Side-chain swaps in a minibinder against an alkylmercury lyase family protein

The starting design is a 93-residue minibinder that sits mainly against surface loops of its target, a bacterial alkylmercury lyase family protein. All structures and binding outcomes here are computed, and none has been checked by experiment.

Target sequence: MKVELLHILDCPNTDIAEANARAALDAIGFVDVAVELVAIRTEAEATNSPFGGSPTLLVDGVDLFPTAPVRSLACRVYSTESGFAGAPTPEQIEAALRGASR

Starting design: SLAAKLLKRLIKILIDLIKEKRGDKFFENVDPEEMLYDFIKQFVSQPEKPTAEQFIEAFSAVMIIDEKDTYDKLEKNGFTLDEIDIVLEDVKQ

Computed backbone of the complex, before any changes:
């Protein structure tokens, strides 16, 4: 399992998304799986990846929360139980990881 | 068109708010107008009937800006919730 966090350099939600992904991986027992940060610096990089806006979480190269690709350097909106957010919650990531591992 | 003019005004107001709360460095590596236009497009695709209040909540949460500050900035610039609704409806079309 390879977990990547795609982000733009100025994204205010990168650290939150990384922490939430770490918490979710630990909660399901993947304590040795790293969250790899991948900076998206150009529109070409966004276009050449499954980037869906910053932050995007990939598991084995696939968006954990499938959405339309984004060709520009843009922020991403997540819908959570408590409202809109700039990153998925640990609970959302955990649930999505359990679904993807099956 | 009225919606196009409102969209440009809204984007400019939001760029100014981001600069005020997060600093000018935020836009060093991104085109601010393109980023906000793509954010608005992304937002309107999520709720079936997007509202100005939902947009303000989503924008404020994503940019980590107090929602009150977003409301205050819009009010100071005379930009109303009804005008935001017009923009959201147009972009969703």
């Amino acid at each position: 399992m390879k977990v990547e966090l795609l982000h733009i350099l100025d994204c205010p939600n990168t650290d939150i998304a990384e922490a939430n992904a770490r918490a979710a991986l630990d909660a399901i027992g993947f304590v040795d799986v790293a969250v790899e940060l991948v900076a998206i610096r150009t529109e070409a990089e966004a276009t050449n990846s499954p980037f869906g806006g910053s932050p995007t979480l990939l598991v084995d190269g696939v968006d954990l929360f499938p959405t339309a690709p984004v060709r520009s350097l843009a922020c991403r909106v997540y819908s959570t139980e408590s409202g809109f957010a700039g990153a998925p919650t640990p609970e959302q990531i955990e649930a999505a990881l359990r679904g993807a591992s099956r | 068109s009225l919606a196009a003019k409102l969209l440009k005004r809204l984007i400019k107001i939001l760029i100014d708010l981001i600069k005020e709360k997060r600093g000018d460095k935020f836009f060093e590596n991104v085109d601010p107008e393109e980023m906000l236009y793509d954010f608005i497009k992304q937002f309107v695709s999520q709720p079936e009937k997007p509202t100005a209040e939902q947009f303000i909540e989503a924008f404020s949460a994503v940019m980590i800006i107090d929602e009150k500050d977003t409301y205050d900035k819009l009010e100071k610039n005379g930009f109303t919730l009804d005008e935001i609704d017009i923009v959201l409806e147009d972009v969703k079309q």

The binder's second helix follows the target loop from Ser72 to Val77. Binder Phe43, Gln54, Glu57 and Ala58 gather around target Phe84, while Val62 in the binder's third helix meets target Asn13, Cys75, Val77 and Gly86. Binder loops reach target Asp10, Pro12 and Leu73. Each candidate is made from, and compared with, the best design so far, called the template. Swaps always refer to the binder.

1. E34K+Q42T is predicted to leave binding about the same and is not kept. In the binder's second helix, Lys34 turns a like-charge approach to target Glu43 into a salt bridge, while Thr42 gives up the glutamine's hydrogen bonds to the target backbone at Cys75 and Val77. A gain and a loss may cancel.

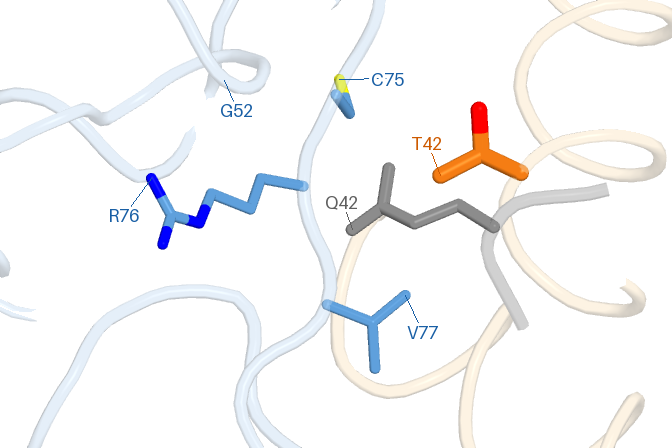
Q42T near target Cys75, Arg76 and Val77, with the old side chain gray, the new one orange and target residues blue. Only one of the repeated predictions is pictured each time, with dashes for its possible hydrogen bonds; some don't hold up in repeat predictions, and the text doesn't count them.

2. E28Y makes no appreciable difference to predicted binding, so the template stays. Neither glutamate nor tyrosine at this loop position keeps a lasting contact with the target, which probably explains the indifference.

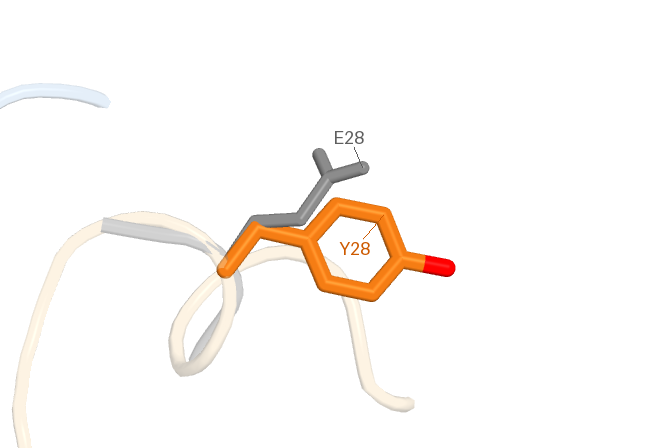
E28Y, with no target residue near enough to draw.

3. Q46H+A61F+M63V is predicted to diminish binding sharply. In the template, binder Gln46 hydrogen-bonds to the backbone of target Val77, and Ala61 and Met63 in the third helix only graze the target. The candidate cannot be placed reliably, so its contacts are unknown. A phenylalanine may be too bulky for position 61, but that swap is not tested alone.

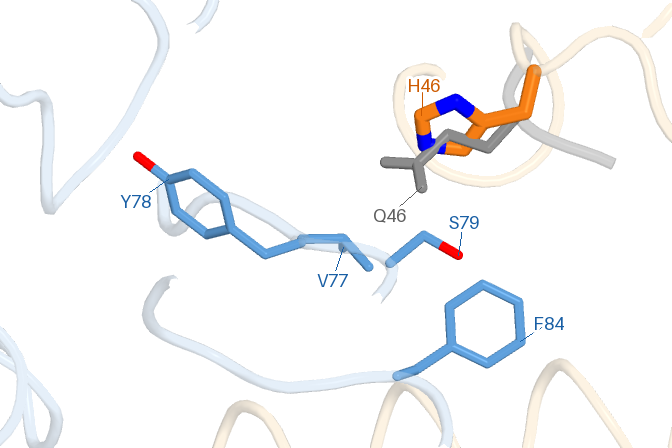
Q46H laid onto the template's pose, beside target Val77, Tyr78, Ser79 and Phe84.

4. With A58S, predicted binding diminishes. This third-helix residue still rests against target Phe84, but binder Phe43 loses that ring, and packing on target Ser72 and Val77 also thins. A hydroxyl may be poorly suited to such nonpolar surroundings.

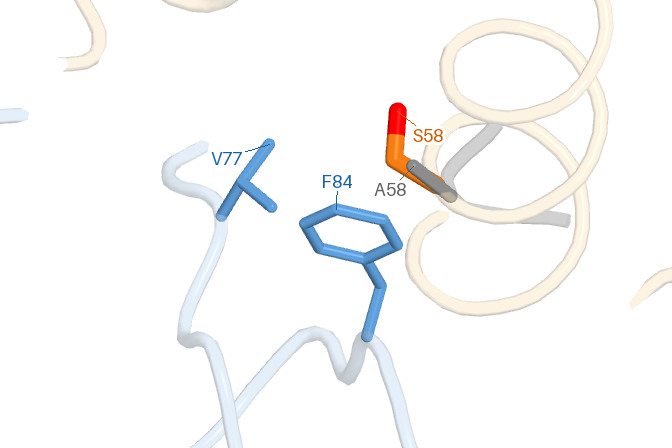
A58S beside target Val77 and Phe84.

5. M63V alone is predicted to diminish binding. The binder's methionine brushes target Pro12 and Cys75, whereas valine brushes only Pro12. Elsewhere, binder Phe26 leaves target Asp10 and binder Met35 gains target Cys75. These small shifts explain little, though valine's branching near the backbone may suit the helix less well.

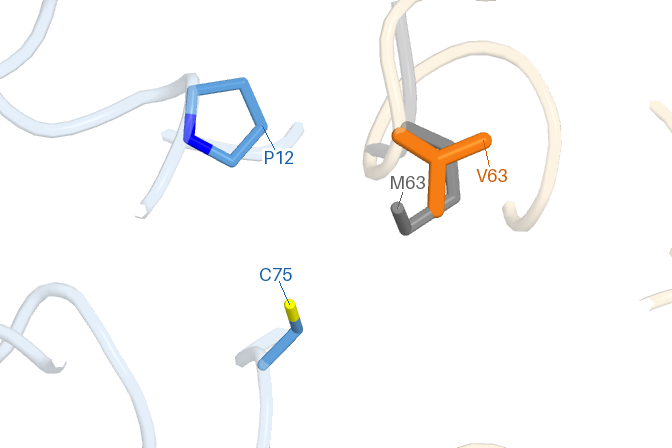
M63V near target Pro12 and Cys75.

6. The loop swap V30F diminishes predicted binding. Phenylalanine keeps the valine's contact with target Leu73 and also reaches target Ile8. The contacts do not account for the decline, and added hydrophobic contact is evidently no guarantee of improvement.

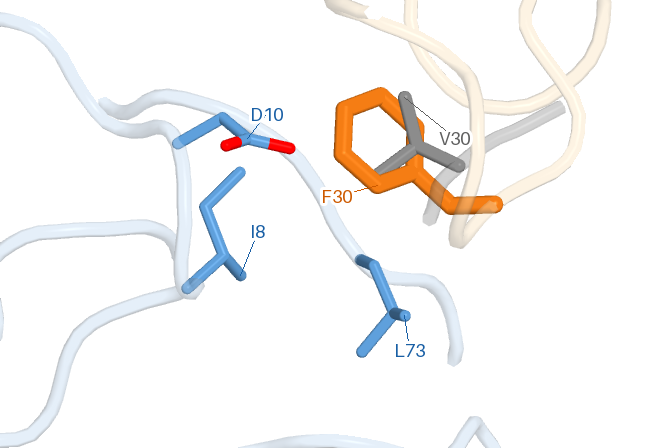
V30F with target Ile8, Asp10 and Leu73.

7. V30I+M35S is predicted to boost binding and becomes the template. Binder Ile30 stays against target Leu73, while Ser35 in the second helix trades methionine's packing on target Ala74 for a hydrogen bond to the Leu73 backbone. Binder Phe39 gains target Cys75 and binder Gln46 bonds to target Ser79, although binder Gln42 loses its bond to Cys75. A small polar residue may let the helix settle against the loop, but the credit belongs to the pair.

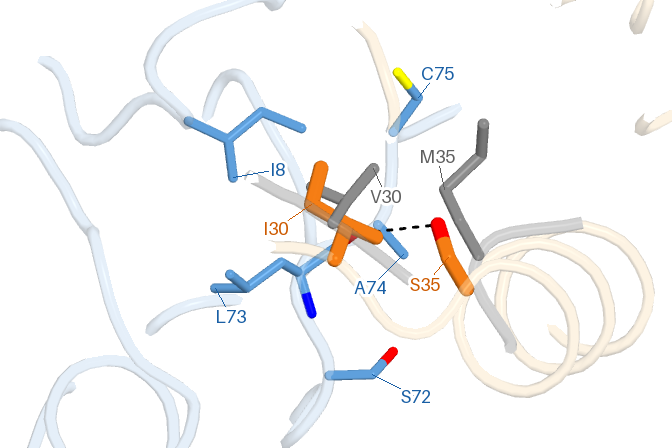
M35S and V30I beside target Ile8 and the Ser72 to Cys75 stretch.

8. For N29H+D38H+M63I, the prediction is greatly diminished binding. Binder His29, in a loop, gains target Leu9 and a hydrogen bond to target Asp10, while binder Ile63 stays peripheral. In the second helix, His38 lies against target Val70 and lacks the aspartate's hydrogen bond to target Ser72. That loss is a plausible cause, as is a new like-charge approach of binder Glu28 to Asp10, but neither is isolated.

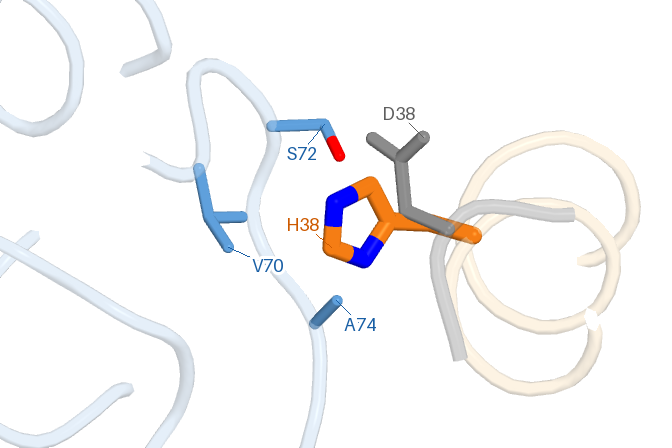
D38H with target Val70, Ser72 and Ala74.

9. Q42N boosts predicted binding and is carried forward. The shorter amide keeps contact with target Arg76 and the hydrogen bond to the target Val77 backbone, while shedding its Val77 packing and a bond to the target Gly52 backbone. Binder Pro47 also reaches target Phe84. Asparagine may fit the gap more comfortably while preserving a bond that threonine did not make in candidate 1.

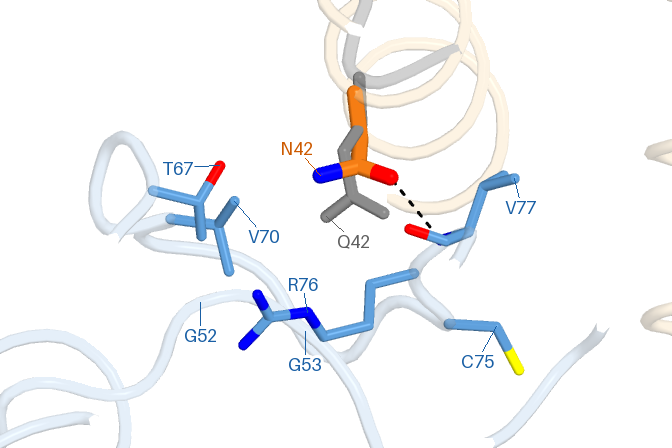
Q42N among target Gly52, Thr67, Arg76 and Val77.

10. A58L is predicted to diminish binding severely. The template's alanine nestles against target Val77 and Phe84, and with leucine no dependable placement emerges. Together with the serine result, this suggests a tight site that favors a very small, nonpolar side chain.

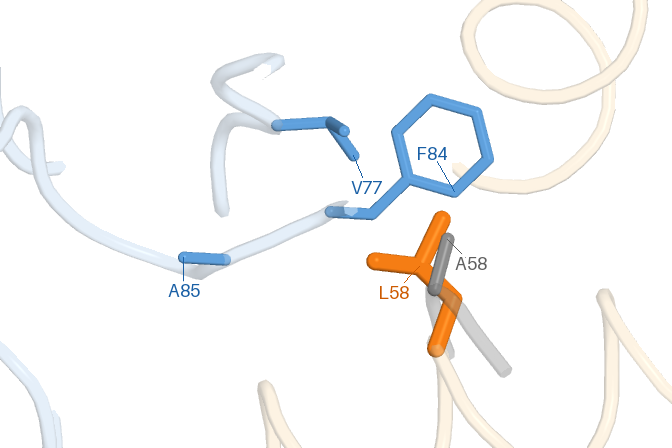
A58L beside target Val77, Phe84 and Ala85.

11. V62M likewise diminishes predicted binding by a large margin. The backbone hydrogen bond to target Asn13 and the contact with target Cys75 survive, but methionine loses target Val77 and Gly86. Binder Phe39 and Met63 also come away from Cys75, and binder Gln46 from target Ser79. Compact, branched valine seems to fill this spot in a way a long, flexible chain cannot.

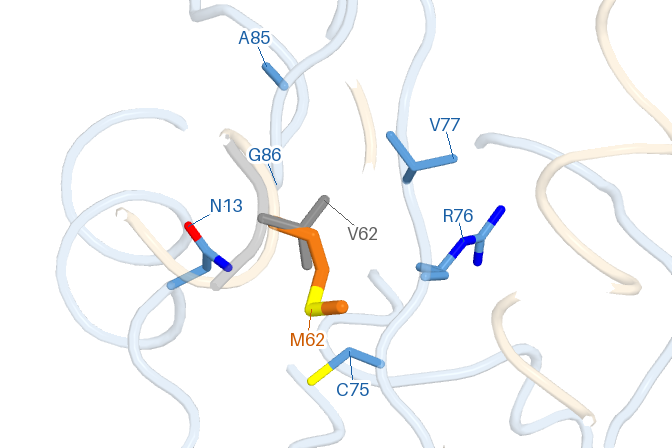
V62M among target Asn13, Cys75, Val77 and Gly86.

12. E34A is predicted to boost binding, giving a new template. Alanine removes the negative charge near target Glu43 and keeps the backbone hydrogen bond to target Ser72, which needs no particular side chain. Binder Pro47 slips off target Phe84. Relief of repulsion is the likely benefit, and Q42T may have masked a similar one from lysine in candidate 1.

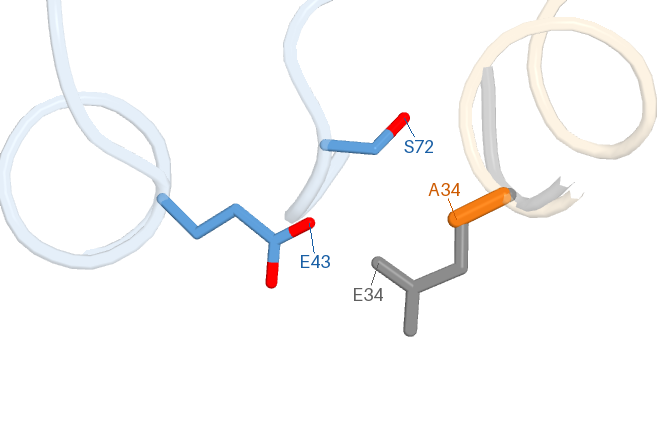
E34A with target Glu43 and Ser72.

13. With I30L+Q54E+E57V, predicted binding diminishes steeply. In the template, binder Ile30 touches target Leu73, and Gln54 and Glu57 of the third helix flank target Phe84, with Glu57 hydrogen-bonded to its backbone. Valine's side chain cannot make that bond, but the candidate's position is too uncertain to show which swap matters.

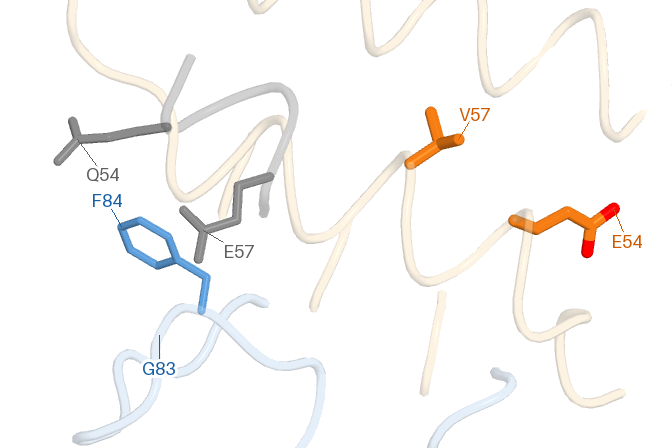
E57V and Q54E laid onto the template's pose, near target Gly83 and Phe84.

14. M63H leaves predicted binding essentially unchanged and is not adopted. Like methionine, histidine only skims the target near Pro12. Binder Pro47 regains target Phe84, while binder Gln46 loses its bond to the target Val77 backbone. Tolerance of histidine but not valine fits the idea that branching near the backbone is unwelcome here.

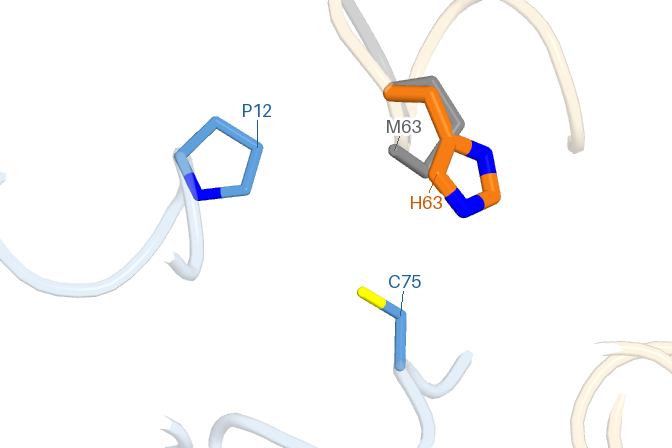
M63H near target Pro12 and Cys75.

15. R22K+F26Y+I30V is predicted to bind about as well as the template, which is retained. In the binder's first helix, Lys22 loses the arginine's contact with target Pro12, and binder Gln46 again loses its bond to target Val77. Binder Tyr26 and Val30 keep their predecessors' contacts with target Asp10 and Leu73, respectively, as suits such conservative swaps.

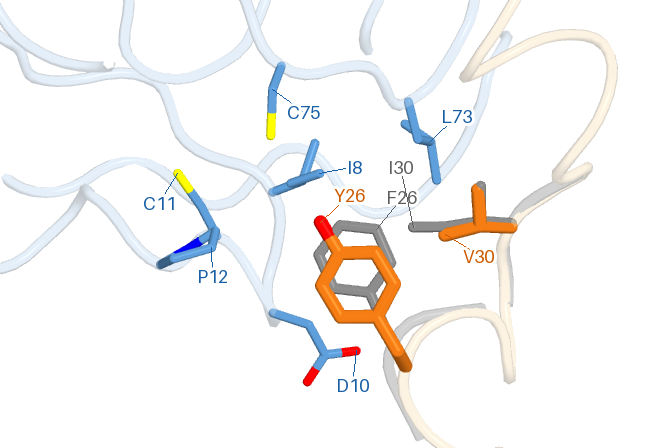
F26Y and I30V with target Asp10, Pro12 and Leu73.

16. R22K by itself is predicted to diminish binding sharply. The only contact lost is with target Pro12, where arginine's longer reach and flat end group may help. Yet the same loss is tolerated in candidate 15, so the accompanying swaps there may compensate in a way the contacts do not reveal.

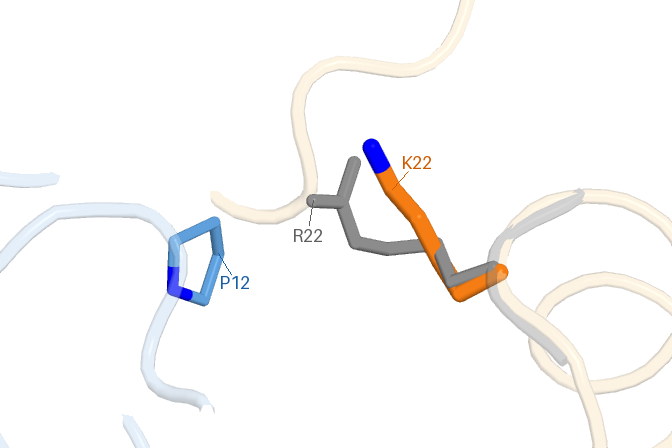
R22K beside target Pro12.

17. F43M, in the second helix, greatly diminishes predicted binding. Methionine keeps target Phe84 and adds target Val77, and binder Gln46 and Pro50 also reach Phe84. However, binder Glu57 loses its packing on Phe84, binder Phe39 leaves Val77, and binder Asp38 loses a bond to the target Ser72 backbone. The rigid aromatic ring may be what keeps the surrounding contacts in register.

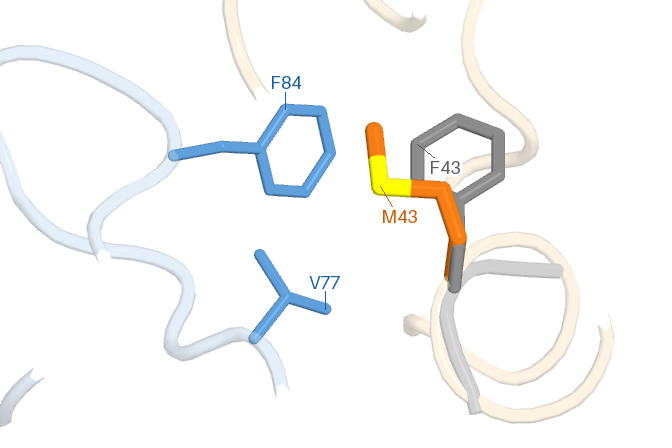
F43M with target Val77 and Phe84.

18. F26Y+Q46H+I64K is predicted to boost binding and is kept. In the second helix, His46 preserves the glutamine's hydrogen bonds to target Ser79 and the target Val77 backbone, and adds contact with target Tyr78. Binder loop residues Tyr26 and Lys64 remain against target Asp10 and Pro12, respectively. Binder Phe43 gains Val77, and binder Pro47 regains target Phe84. Histidine's polar ring may help by combining bonding with packing, though no swap is isolated. Its presence here suggests that Q46H alone does not explain candidate 3.

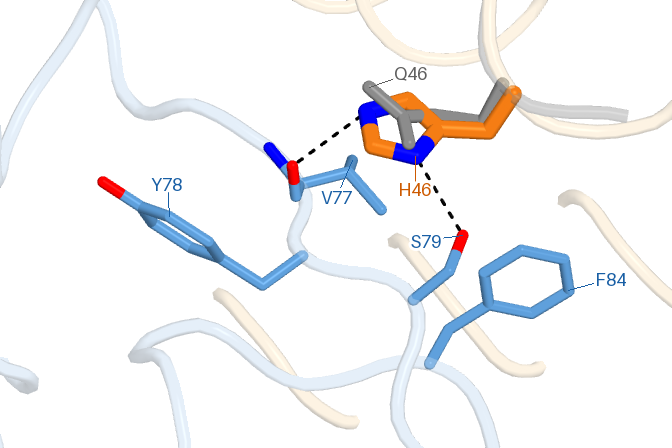
Q46H beside target Val77, Tyr78, Ser79 and Phe84.

Candidate 18 is the best design overall. It carries F26Y+V30I+E34A+M35S+Q42N+Q46H+I64K, a combination predicted to boost binding greatly over the start, and its interface is modelled with confidence.

Final design: SLAAKLLKRLIKILIDLIKEKRGDKYFENIDPEASLYDFIKNFVSHPEKPTAEQFIEAFSAVMKIDEKDTYDKLEKNGFTLDEIDIVLEDVKQ

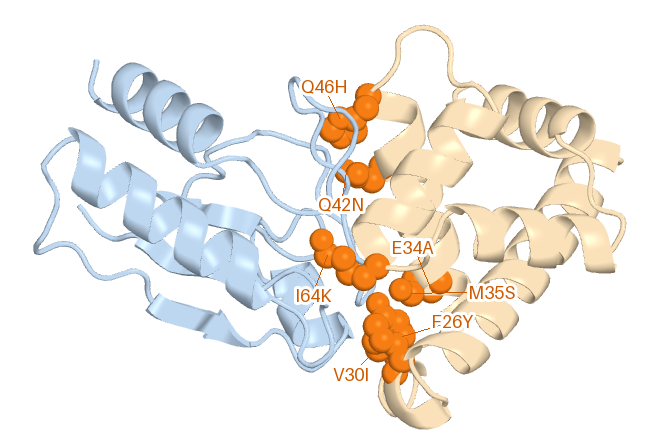
The whole final complex, with the target pale blue, the binder pale orange and side chains that differ from the start as orange spheres.

For this target, the predictions favor a closely fitted nonpolar patch against target Cys75, Val77 and Phe84. The binder supplies it with aromatic Phe39 and Phe43, tiny Ala58 and compact Val62. Polar binder residues surround the patch and bond to the target's loops, often to the backbone: Ser35 to Leu73, Asp38 to Ser72, Asn42 and His46 to Val77, and Glu57 to Phe84. Of these polar choices, only Asn42 is supported by a single swap. Toward the edge, the predictions favor no negative charge at binder position 34, a modest aliphatic residue at 30, and arginine at 22, although that last preference depends on context. They disfavor bulk or a hydroxyl at 58, methionine at 43 or 62, phenylalanine at 30 and valine at 63, even where a swap brings new contacts.